Target: Large ribosomal subunit protein uL5 from *Pseudomonas aeruginosa*; the sequence may be one domain of it.

Target sequence: MARLKEIYRKEIAPKLKEELQLANVMEVPRVTKITLNMGLGEAVGDKKIIENAVADLEKITGQKPVVTYARKSIAGFKIREGWPIGVKVTLRSDRMYEFLDRLLSISLPRVRDFRGLNAKSFDGRGNYSMGVKEQIIFPEIDYDKIDALRGLDITLTTTARTDDEGRALLRAFKFPFRN

Starting binder, the first incumbent: GEEEPEDFSDEEMEKEGQEMLKLVRKKYGKEMSDEAKKVFEEHKKAKTYKEVREKLGIDDYDFSKLLPIAVEVMEEQ

The two are predicted to dock like this:
């Protein structure tokens, strides 16, 4: 069982129940999935870009990602319907908690000039998004063996009903929010 | 012959680009919309995203972050 999953069940959920004044432990917010996404605007012209991005995300997560495609043409970015636009992987359960543990304990401390996460990057429904500029902050990535530096976006989807509840959940996981 | 269409028309690009910028501003704010505008205006002249990144002096992540945002706002319509 993932370390953070056990910590959530034994320590975080009871604390949040009291903090948020919830009647039932089943009402306590939780993280349901983490989605990693790499936008790849030049992928249609170079399959190697897709292959390398897939390989990077697979190393980071231990799970094979999927290629995403545009559902309609977008003239402002010169994208046509059906073109590959990125690579995505969705983590749940034990893999999600194991990734979250590594993100908080290992990867974020490696960010150059890290000044904390933006505490306001919620979507109005308690879900959180953050950016990583360079995949090399992840321990699974060997800087000497990558083809290029790539950034990615990480989205934590929660059962929180409001951004305040979502923020309380992530603070309980010890997210390093900026003051 | 040529199997690939040449490009979106200038009028089509401008109209959809301005709609995209309006939606980005509405959902993500003025700063994000201003960054997207710089990319959009330069991209009208360029053939590749690499040319755009080089002319604007922005890194791959800053550019590639805008792509999923633009796709999202346009596909939600």
């Amino acid at each position: 069982m993932a370390r953070l999953k056990e910590i959530y069940r034994k320590e975080i959920a009871p604390k949040l129940k009291e903090e948020l004044q919830l009647a039932n432990v089943m009402e306590v917010p939780r993280v349901t999935k983490i989605t990693l996404n790499m936008g790849l605007g030049e992928a249609v012209g170079d399959k190697k870009i897709i292959e390398n991005a897939v390989a990077d995300l697979e190393k980071i997560t231990g799970q094979k990602p999927v290629v995403t495609y545009a559902r309609k043409s977008i003239a402002g970015f010169k994208i046509r319907e059906g073109w590959p636009i990125g690579v995505k992987v969705t983590l749940r359960s034990d893999r999600m908690y194991e990734f979250l543990d590594r993100l908080l304990s290992i990867s974020l401390p490696r960010v150059r000039d890290f000044r904390g996460l933006n505490a306001k990057s919620f979507d109005g429904r308690g879900n959180y998004s953050m950016g990583v500029k360079e995949q090399i902050i992840f321990p699974e990535i060997d800087y000497d063996k990558i083809d290029a530096l790539r950034g990615l976006d990480i989205t934590l989807t929660t059962t929180a009903r409001t951004d305040d509840e979502g923020r309380a959940l992530l603070r309980a996981f010890k997210f390093p929010f900026r003051n | 012959g040529e199997e690939e269409p040449e490009d979106f028309s200038d009028e089509e690009m401008e109209k959809e680009g301005q709609e995209m910028l309006k939606l980005v501003r509405k959902k993500y704010g003025k700063e994000m919309s201003d960054e997207a505008k710089k990319v959009f205006e330069e991209h009208k002249k360029a053939k590749t995203y690499k040319e755009v990144r080089e002319k604007l002096g922005i890194d791959d992540y800053d550019f590639s972050k805008l792509l999923p945002i633009a796709v999202e706002v346009m596909e939600e319509q």

The structures and outcomes on this page are all a prediction model's reading of the interface; none was measured in a lab.

## Mutant 1: E to N at position 16

Once the E to N edit at position 16 is adopted, the binder is predicted to bind the target more tightly. The edit is carried forward. Position 16 is on the binder's helix 1, facing the target loop S73 to G76. E16 rests against A75, and its side chain hydrogen-bonds to the A75 backbone. N16 keeps both contacts and adds a side-chain hydrogen bond to the backbone of S73. A likely reason is that the short, neutral amide suits a stretch of exposed backbone and leaves no unpaired charge there.

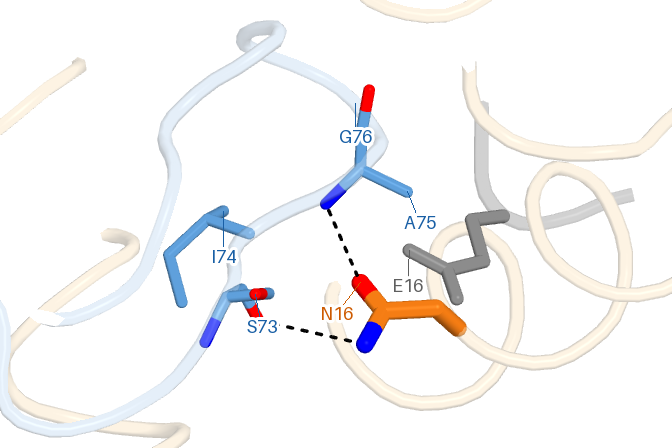
E to N at position 16, with the old side chain in gray, the new one in orange and target residues S73, I74, A75 and G76 in blue. These views use one predicted model apiece and draw its polar contacts as dashes; the description keeps to bonds found in a majority of the models.

## Mutant 2: E to H at position 75

Scoring of E to H at position 75 against the target places it about level with the incumbent, as a prediction, so E75 stays. The residue sits late in helix 4, beside the target's R71. E75 forms a salt bridge with R71 and hydrogen-bonds to its backbone. H75 gives up the salt bridge but still hydrogen-bonds to R71, both side chain and backbone, and touches A70. The new contacts probably offset the lost charge pairing. Elsewhere, the binder's K65 loses its contact with the target's D153.

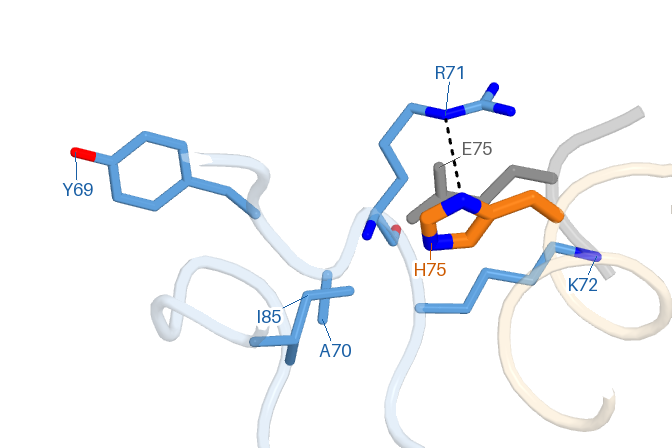
E to H at position 75, beside target residues A70, R71 and K72.

## Mutant 3: E to Y at position 75

The variant with E to Y at position 75 behaves, in the model's prediction, as a compromised binder, and the incumbent stands. The same spot on helix 4 now carries a bulky aromatic ring. E75 had its salt bridge and hydrogen bond with R71, plus contact with K72. Y75 cannot be placed with confidence, so its contacts are unknown. One plausible reading is that tyrosine, having no negative charge, cannot replace the salt bridge. That alone is not enough, since histidine also lacks the charge and held level; tyrosine's larger size may matter too.

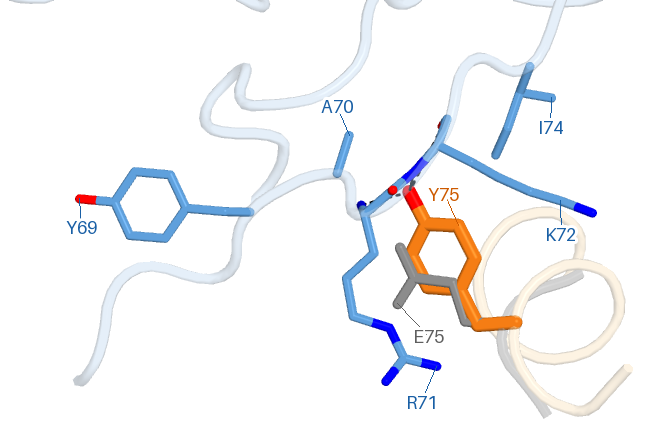
E to Y at position 75, with target residues Y69, A70, R71, K72 and I74.

## Mutant 4: F to R at position 8

Once the F to R edit at position 8 is adopted, the binder is predicted to bind the target far more loosely, and F8 stays. Position 8 is in the loop before helix 1. There F8 lies against S73, A75, K78 and R80 of the target. The model finds no reliable placement for R8. The likely problem is charge: arginine brings a positive group close to two positive target residues, K78 and R80, and gives up the aromatic ring.

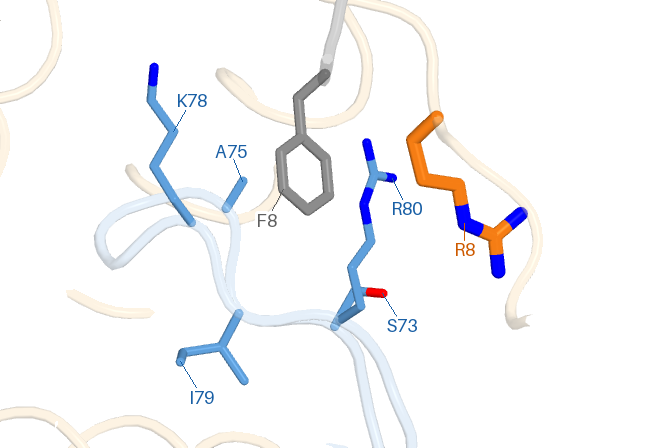
F to R at position 8, the variant laid onto the earlier design's pose, near target residues S73, A75, K78, I79 and R80.

## Mutant 5: P to Q at position 5 and Y to R at position 61

Scoring of the pair, P to Q at position 5 and Y to R at position 61, is predicted to fall below the incumbent, so neither edit is kept. P5, in the first loop, has only a marginal contact with R80, and Q5 rests against it more fully. Y61, on helix 4, sits among G131, K133, G151 and L152 and hydrogen-bonds to D153; R61 holds no steady contact with the target. F63 gains contacts with L40 and G41, apparently without making up the difference. Losing the tyrosine is the larger visible change, but the pair does not separate the two edits.

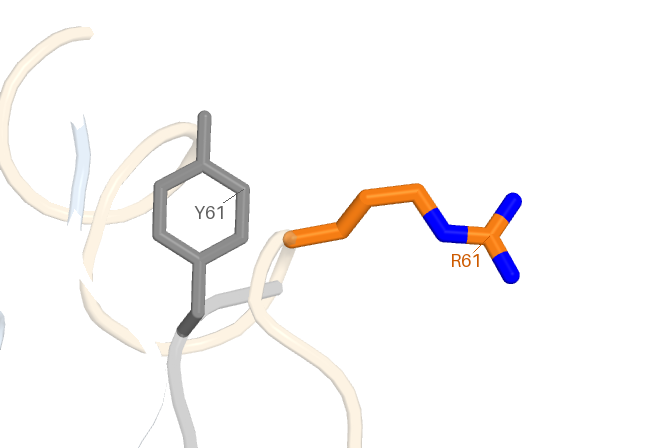
Y to R at position 61, the old binder laid onto the new pose, with no target residue close enough to be drawn.

## Mutant 6: A to S at position 46 and P to M at position 68

The variant with A to S at position 46 and P to M at position 68 behaves, by prediction, as a far better binder than the incumbent. Both edits are carried forward. Position 46 is in the loop after helix 2, where A46's backbone hydrogen bond to K78 gives way to a glancing contact from S46. On helix 4, P68 touches only G39, while M68 reaches both G39 and I85. A long, flexible, nonpolar side chain plausibly suits that surface better. Y49 also gains V44, and F63 gains G41. The two edits came together, so the credit cannot be divided.

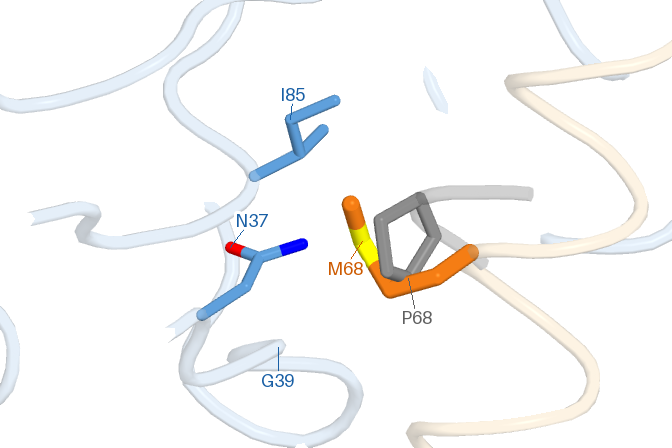
P to M at position 68, with target residues N37, G39 and I85.

## Mutant 7: D to Y at position 59 and Y to K at position 61

Once D to Y at position 59 and Y to K at position 61 are adopted, the binder is predicted to bind the target far more loosely. Neither is kept. D59, in the loop before helix 4, forms a salt bridge with the target's K133, and Y59 has no steady contact. Y61 had its broad contacts and its hydrogen bond to D153; K61 only grazes K133. Charge offers a reason: the pair removes a negative partner of K133 and adds a positive group nearby. The binder's D62 loses its salt bridge with K133 as well.

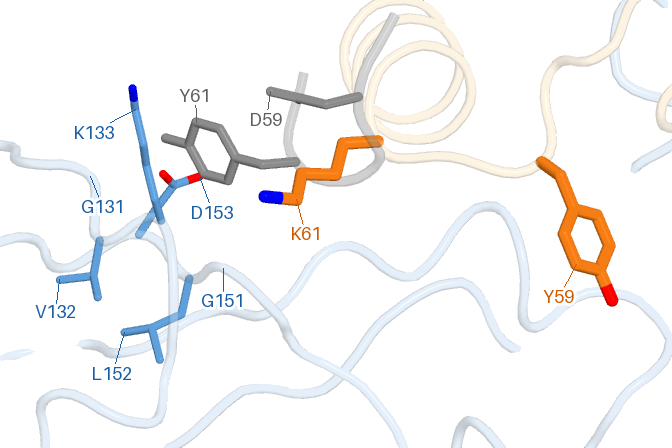
Y to K at position 61 and D to Y at position 59, around target residues G131, V132, K133, G151, L152 and D153.

## Mutant 8: F to D at position 8

Scoring of F to D at position 8 against the target places it far below the incumbent, as a prediction, and F8 stays. The phenylalanine in this first loop covers S73, A75, K78, I79 and R80. D8 keeps no steady contact, even though its negative charge might be expected to attract K78 and R80. Since arginine also fares badly here, the loss of a large nonpolar surface is the likelier common cause. Nearby contacts go too: E6 to R80, N16 to S73 and H43 to G76.

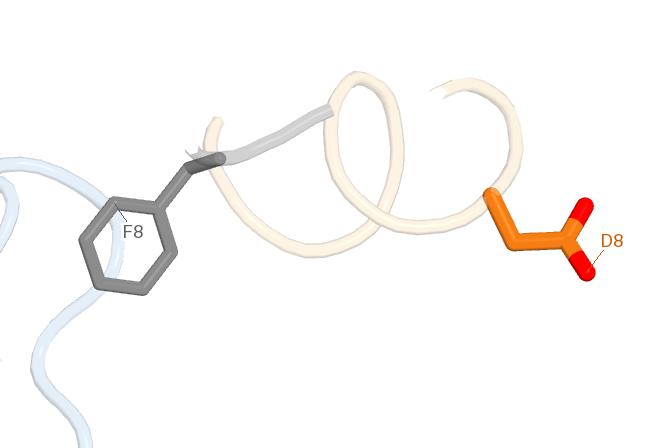
F to D at position 8, the old binder laid onto the new pose, with no target residue close enough to be drawn.

## Mutant 9: K to F at position 47 and E to P at position 75

The variant with K to F at position 47 and E to P at position 75 behaves, in prediction, as a severely compromised binder, so the incumbent is unchanged. K47, in the loop after helix 2, has only a slight contact with K78. E75, on helix 4, holds R71 by a salt bridge and a hydrogen bond. Neither F47 nor P75 is placed with confidence. Proline cannot offer R71 a charge or a side-chain hydrogen bond, which may contribute, but the share due to each edit is unknown.

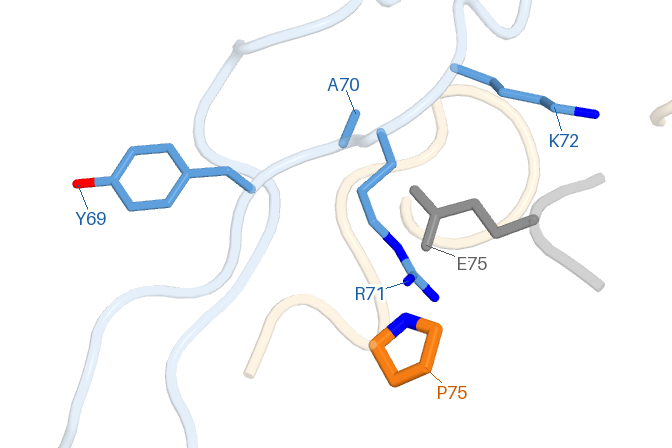
E to P at position 75, the variant laid onto the earlier design's pose, with target residues Y69, A70, R71 and K72.

## Mutant 10: Y to Q at position 61

Once the Y to Q edit at position 61 is adopted, the binder is predicted to bind the target far more loosely, and Y61 stays. This time the position on helix 4 is changed alone. Y61 spreads over G131, K133, G151, L152 and D153 and hydrogen-bonds to D153. Q61 keeps contact with K133 and hydrogen-bonds to the V132 backbone, but the rest goes. Glutamine can still hydrogen-bond, so the missing aromatic surface is the likelier cost. D62 also loses its salt bridge with K133, and S64 its hydrogen bond to G39.

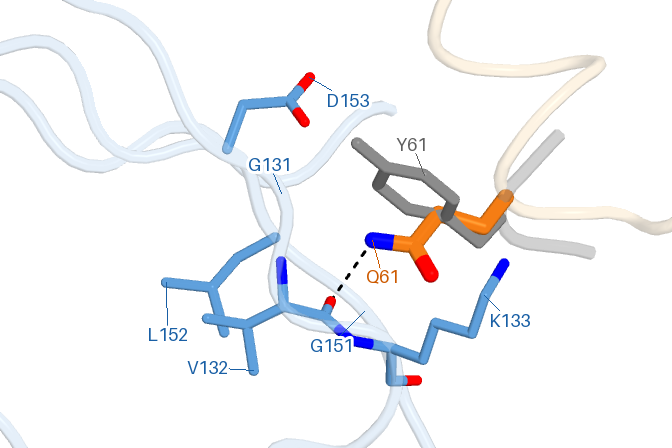
Y to Q at position 61, with target residues G131, V132, K133, G151, L152 and D153.

## Mutant 11: L to I at position 66 and Q to M at position 77

Scoring of the pair, L to I at position 66 and Q to M at position 77, is predicted to be about level with the incumbent, which stays as it was. On helix 4, L66 and I66 both sit against F77, as expected from two nonpolar side chains of the same size. Position 77, at the binder's tail, has a faint contact with K72 before and after. Small shifts elsewhere include S46 regaining a backbone hydrogen bond to K78 and H43 losing its contacts with G76.

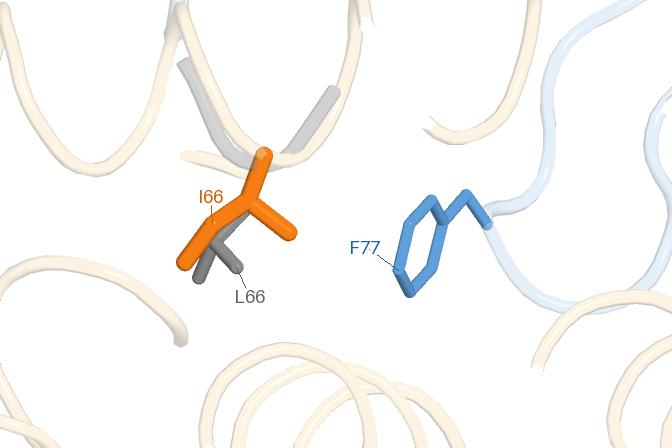
L to I at position 66, against target residue F77.

## Mutant 12: Y to V at position 61 and S to G at position 64

The variant with Y to V at position 61 and S to G at position 64 behaves, the model predicts, as a far weaker binder than the incumbent. Neither edit is kept. Both positions are on helix 4. V61 retains only G151 from the tyrosine's wide set of contacts and cannot hydrogen-bond to D153. S64 hydrogen-bonds to the backbone of G39 and G41, and G64, with no side chain, has no steady contact. Both losses plausibly count, but their shares cannot be told apart.

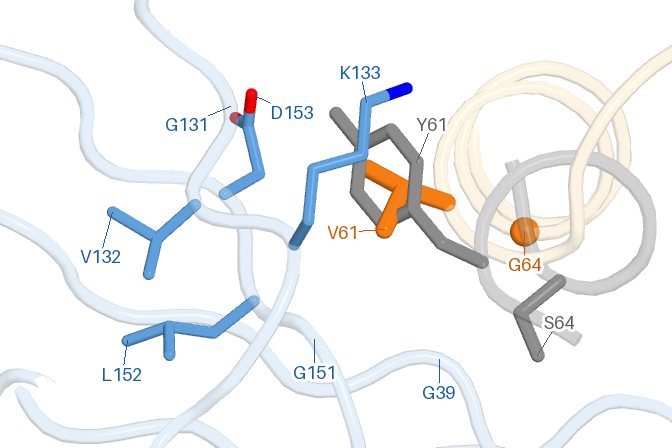
Y to V at position 61 and S to G at position 64, with target residues G39, G131, V132, K133, G151, L152 and D153.

## Mutant 13: E to D at position 6 and E to K at position 12

Once E to D at position 6 and E to K at position 12 are adopted, the binder is predicted to bind the target more loosely, and the incumbent holds. E6, in the first loop, makes a backbone hydrogen bond to R80. D6 trades it for a salt bridge with R80, which looks favorable on its own. E12, on helix 1, lightly meets A75 and R80, while K12 has no steady contact. Replacing a negative charge with a positive one near R80 may hurt, though the pair leaves this open. F8 also loses K78.

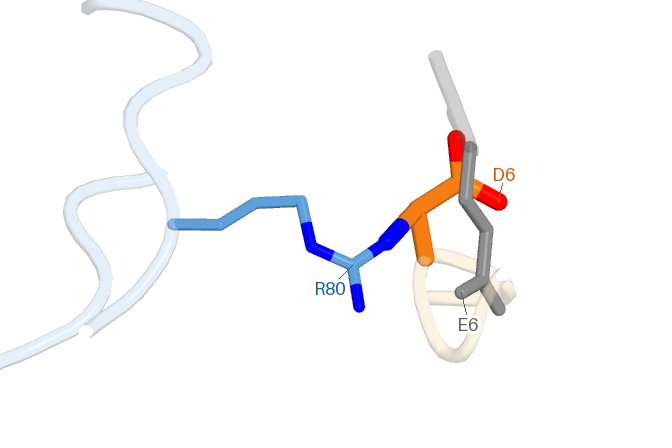
E to D at position 6, beside target residue R80.

## Mutant 14: E to D at position 75

Scoring of E to D at position 75 against the target places it about level with the incumbent, by prediction, so E75 stays. Aspartate keeps the negative charge on a shorter side chain. The salt bridge with R71 disappears, but D75 still rests against R71 and hydrogen-bonds to the backbone of both R71 and K72. That extra hydrogen bond may balance the loss. Y61 gives up G131 and L152 in this pose, while L67 gains I85.

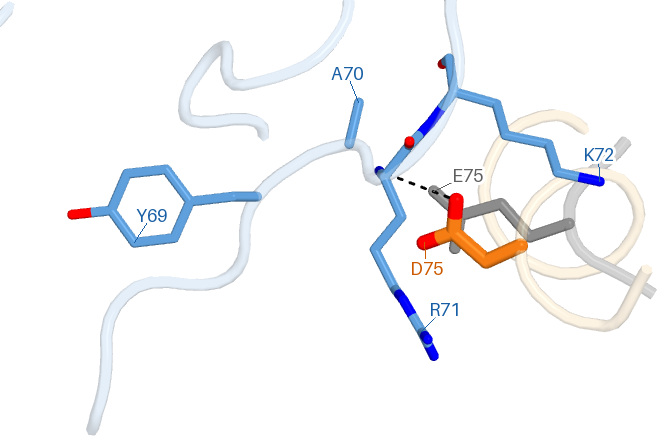
E to D at position 75, with target residues Y69, A70, R71 and K72.

## Mutant 15: H to L at position 43 and T to S at position 48

The variant with H to L at position 43 and T to S at position 48 behaves, as predicted, as an improved binder. Both edits are carried forward. H43, on helix 2, touches G76, F77 and K78, and its side chain hydrogen-bonds to the G76 backbone. L43 gives up that bond, stays against F77 and has a backbone hydrogen bond to K78. Leucine's nonpolar side chain plausibly suits the aromatic F77. Position 48, in a loop, has no steady target contact before or after, but its part in the gain is not isolated.

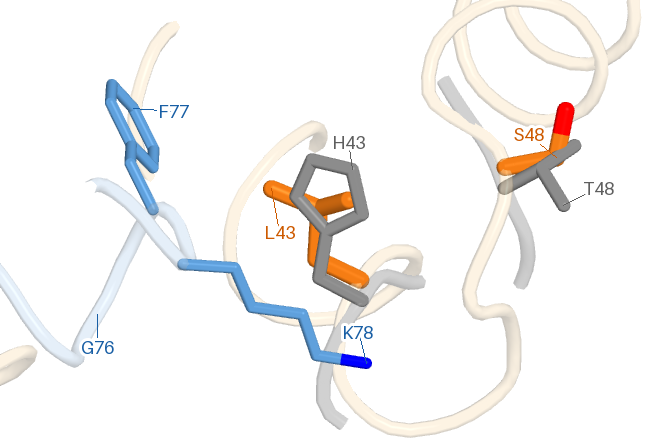
H to L at position 43 and T to S at position 48, with target residues G76, F77 and K78.

## Mutant 16: L to E at position 67 and M to P at position 68

Once L to E at position 67 and M to P at position 68 are adopted, the binder is predicted to bind the target far more loosely, and neither is kept. On helix 4, L67 fills a mostly nonpolar area formed by G41, V44, F77 and I79, next to M68 on G39. Neither E67 nor P68 is confidently placed. A charged side chain is a poor match for nonpolar surroundings, which probably contributes. The effect of returning position 68 to proline is not separated from it.

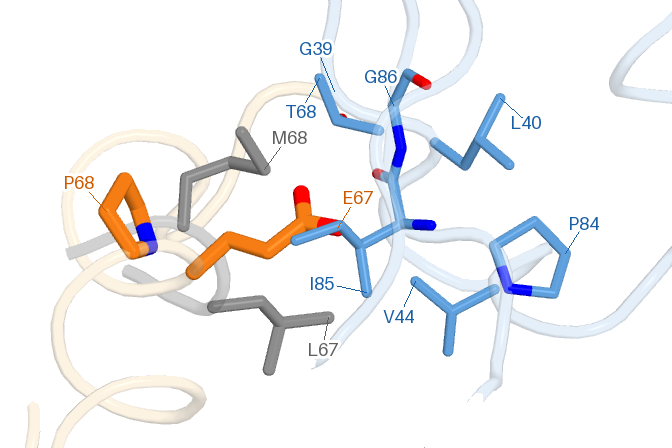
L to E at position 67 and M to P at position 68, the variant laid onto the earlier design's pose, near target residues G39, L40, V44, T68, P84, I85 and G86.

## Mutant 17: F to Y at position 40

Scoring of F to Y at position 40 against the target is predicted to be about level with the incumbent, so F40 stays. On helix 2, F40 rests against G76. Y40 does the same and also touches F77. The aromatic ring is kept, which likely explains why so little changes; the added hydroxyl forms no hydrogen bond with the target in the model.

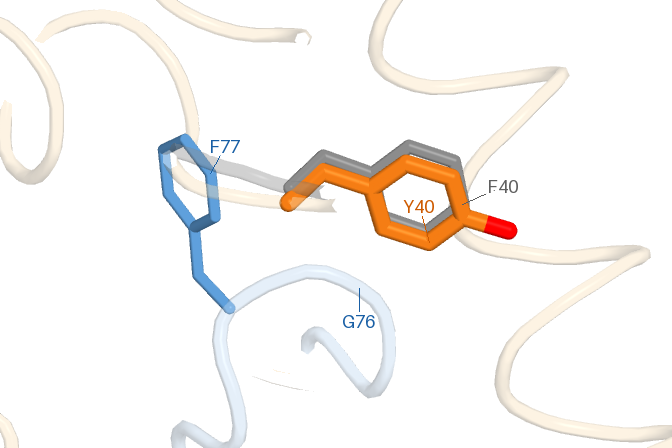
F to Y at position 40, with target residues G76 and F77.

## Mutant 18: E to Q at position 6

The variant with E to Q at position 6 behaves, by prediction, as a binder equivalent to the incumbent, and E6 stays. In the first loop, E6 meets R80 through a backbone hydrogen bond, and Q6 has only a slight contact with R80. The negative charge is gone too, yet the outcome hardly moves, so this contact seems to add little.

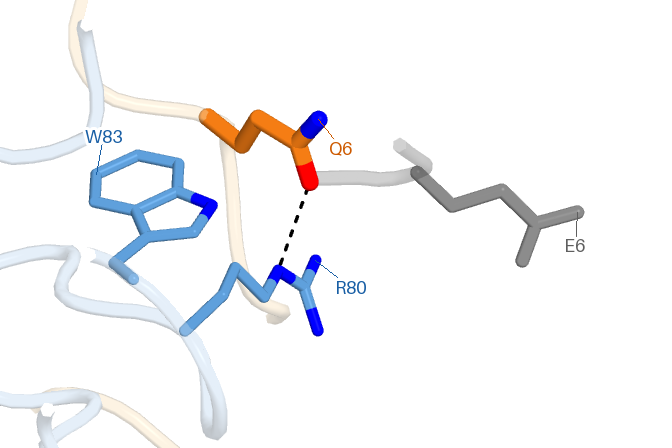
E to Q at position 6, the old binder laid onto the new pose, near target residues R80 and W83.

## Where the design ends up

The best design is mutant 15, which carries N16, L43, S46, S48 and M68. It is predicted to bind far better than the starting binder.

Final sequence: GEEEPEDFSDEEMEKNGQEMLKLVRKKYGKEMSDEAKKVFEELKKSKSYKEVREKLGIDDYDFSKLLMIAVEVMEEQ

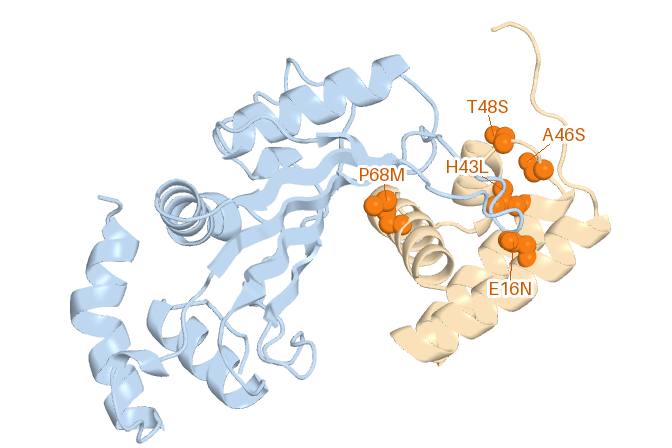
The whole final complex, target in pale blue and binder in pale orange, with the side chains that differ from the start as orange spheres.

## What this target wants from a binder

The predictions favor a large aromatic at two places. Position 8 wants phenylalanine over the S73 to R80 stretch; both charges tried there, positive and negative, do far worse. Position 61 wants tyrosine, over G131, K133 and the G151 to D153 stretch. Glutamine alone does far worse, and arginine, lysine and valine all lose in pairs.

Around F77, nonpolar side chains are favored: leucine at 67, leucine or isoleucine at 66, phenylalanine or tyrosine at 40, and probably leucine at 43. Methionine at 68, reaching G39, belongs to the pair with the largest predicted gain, though serine at 46 came with it. Avoid a charge at 67, with the caution that it was tried only alongside proline at 68.

Near exposed target backbone, small polar side chains do well: asparagine at 16 and, less certainly, serine at 64. At 75, beside R71, glutamate, aspartate and histidine come out about equal; tyrosine is worse, and proline did badly in a pair. Acids at 59 and 62 pair with K133, and losing both contacts accompanied a large predicted drop. Position 6 tolerates glutamine, so it is a poor place to look for gains.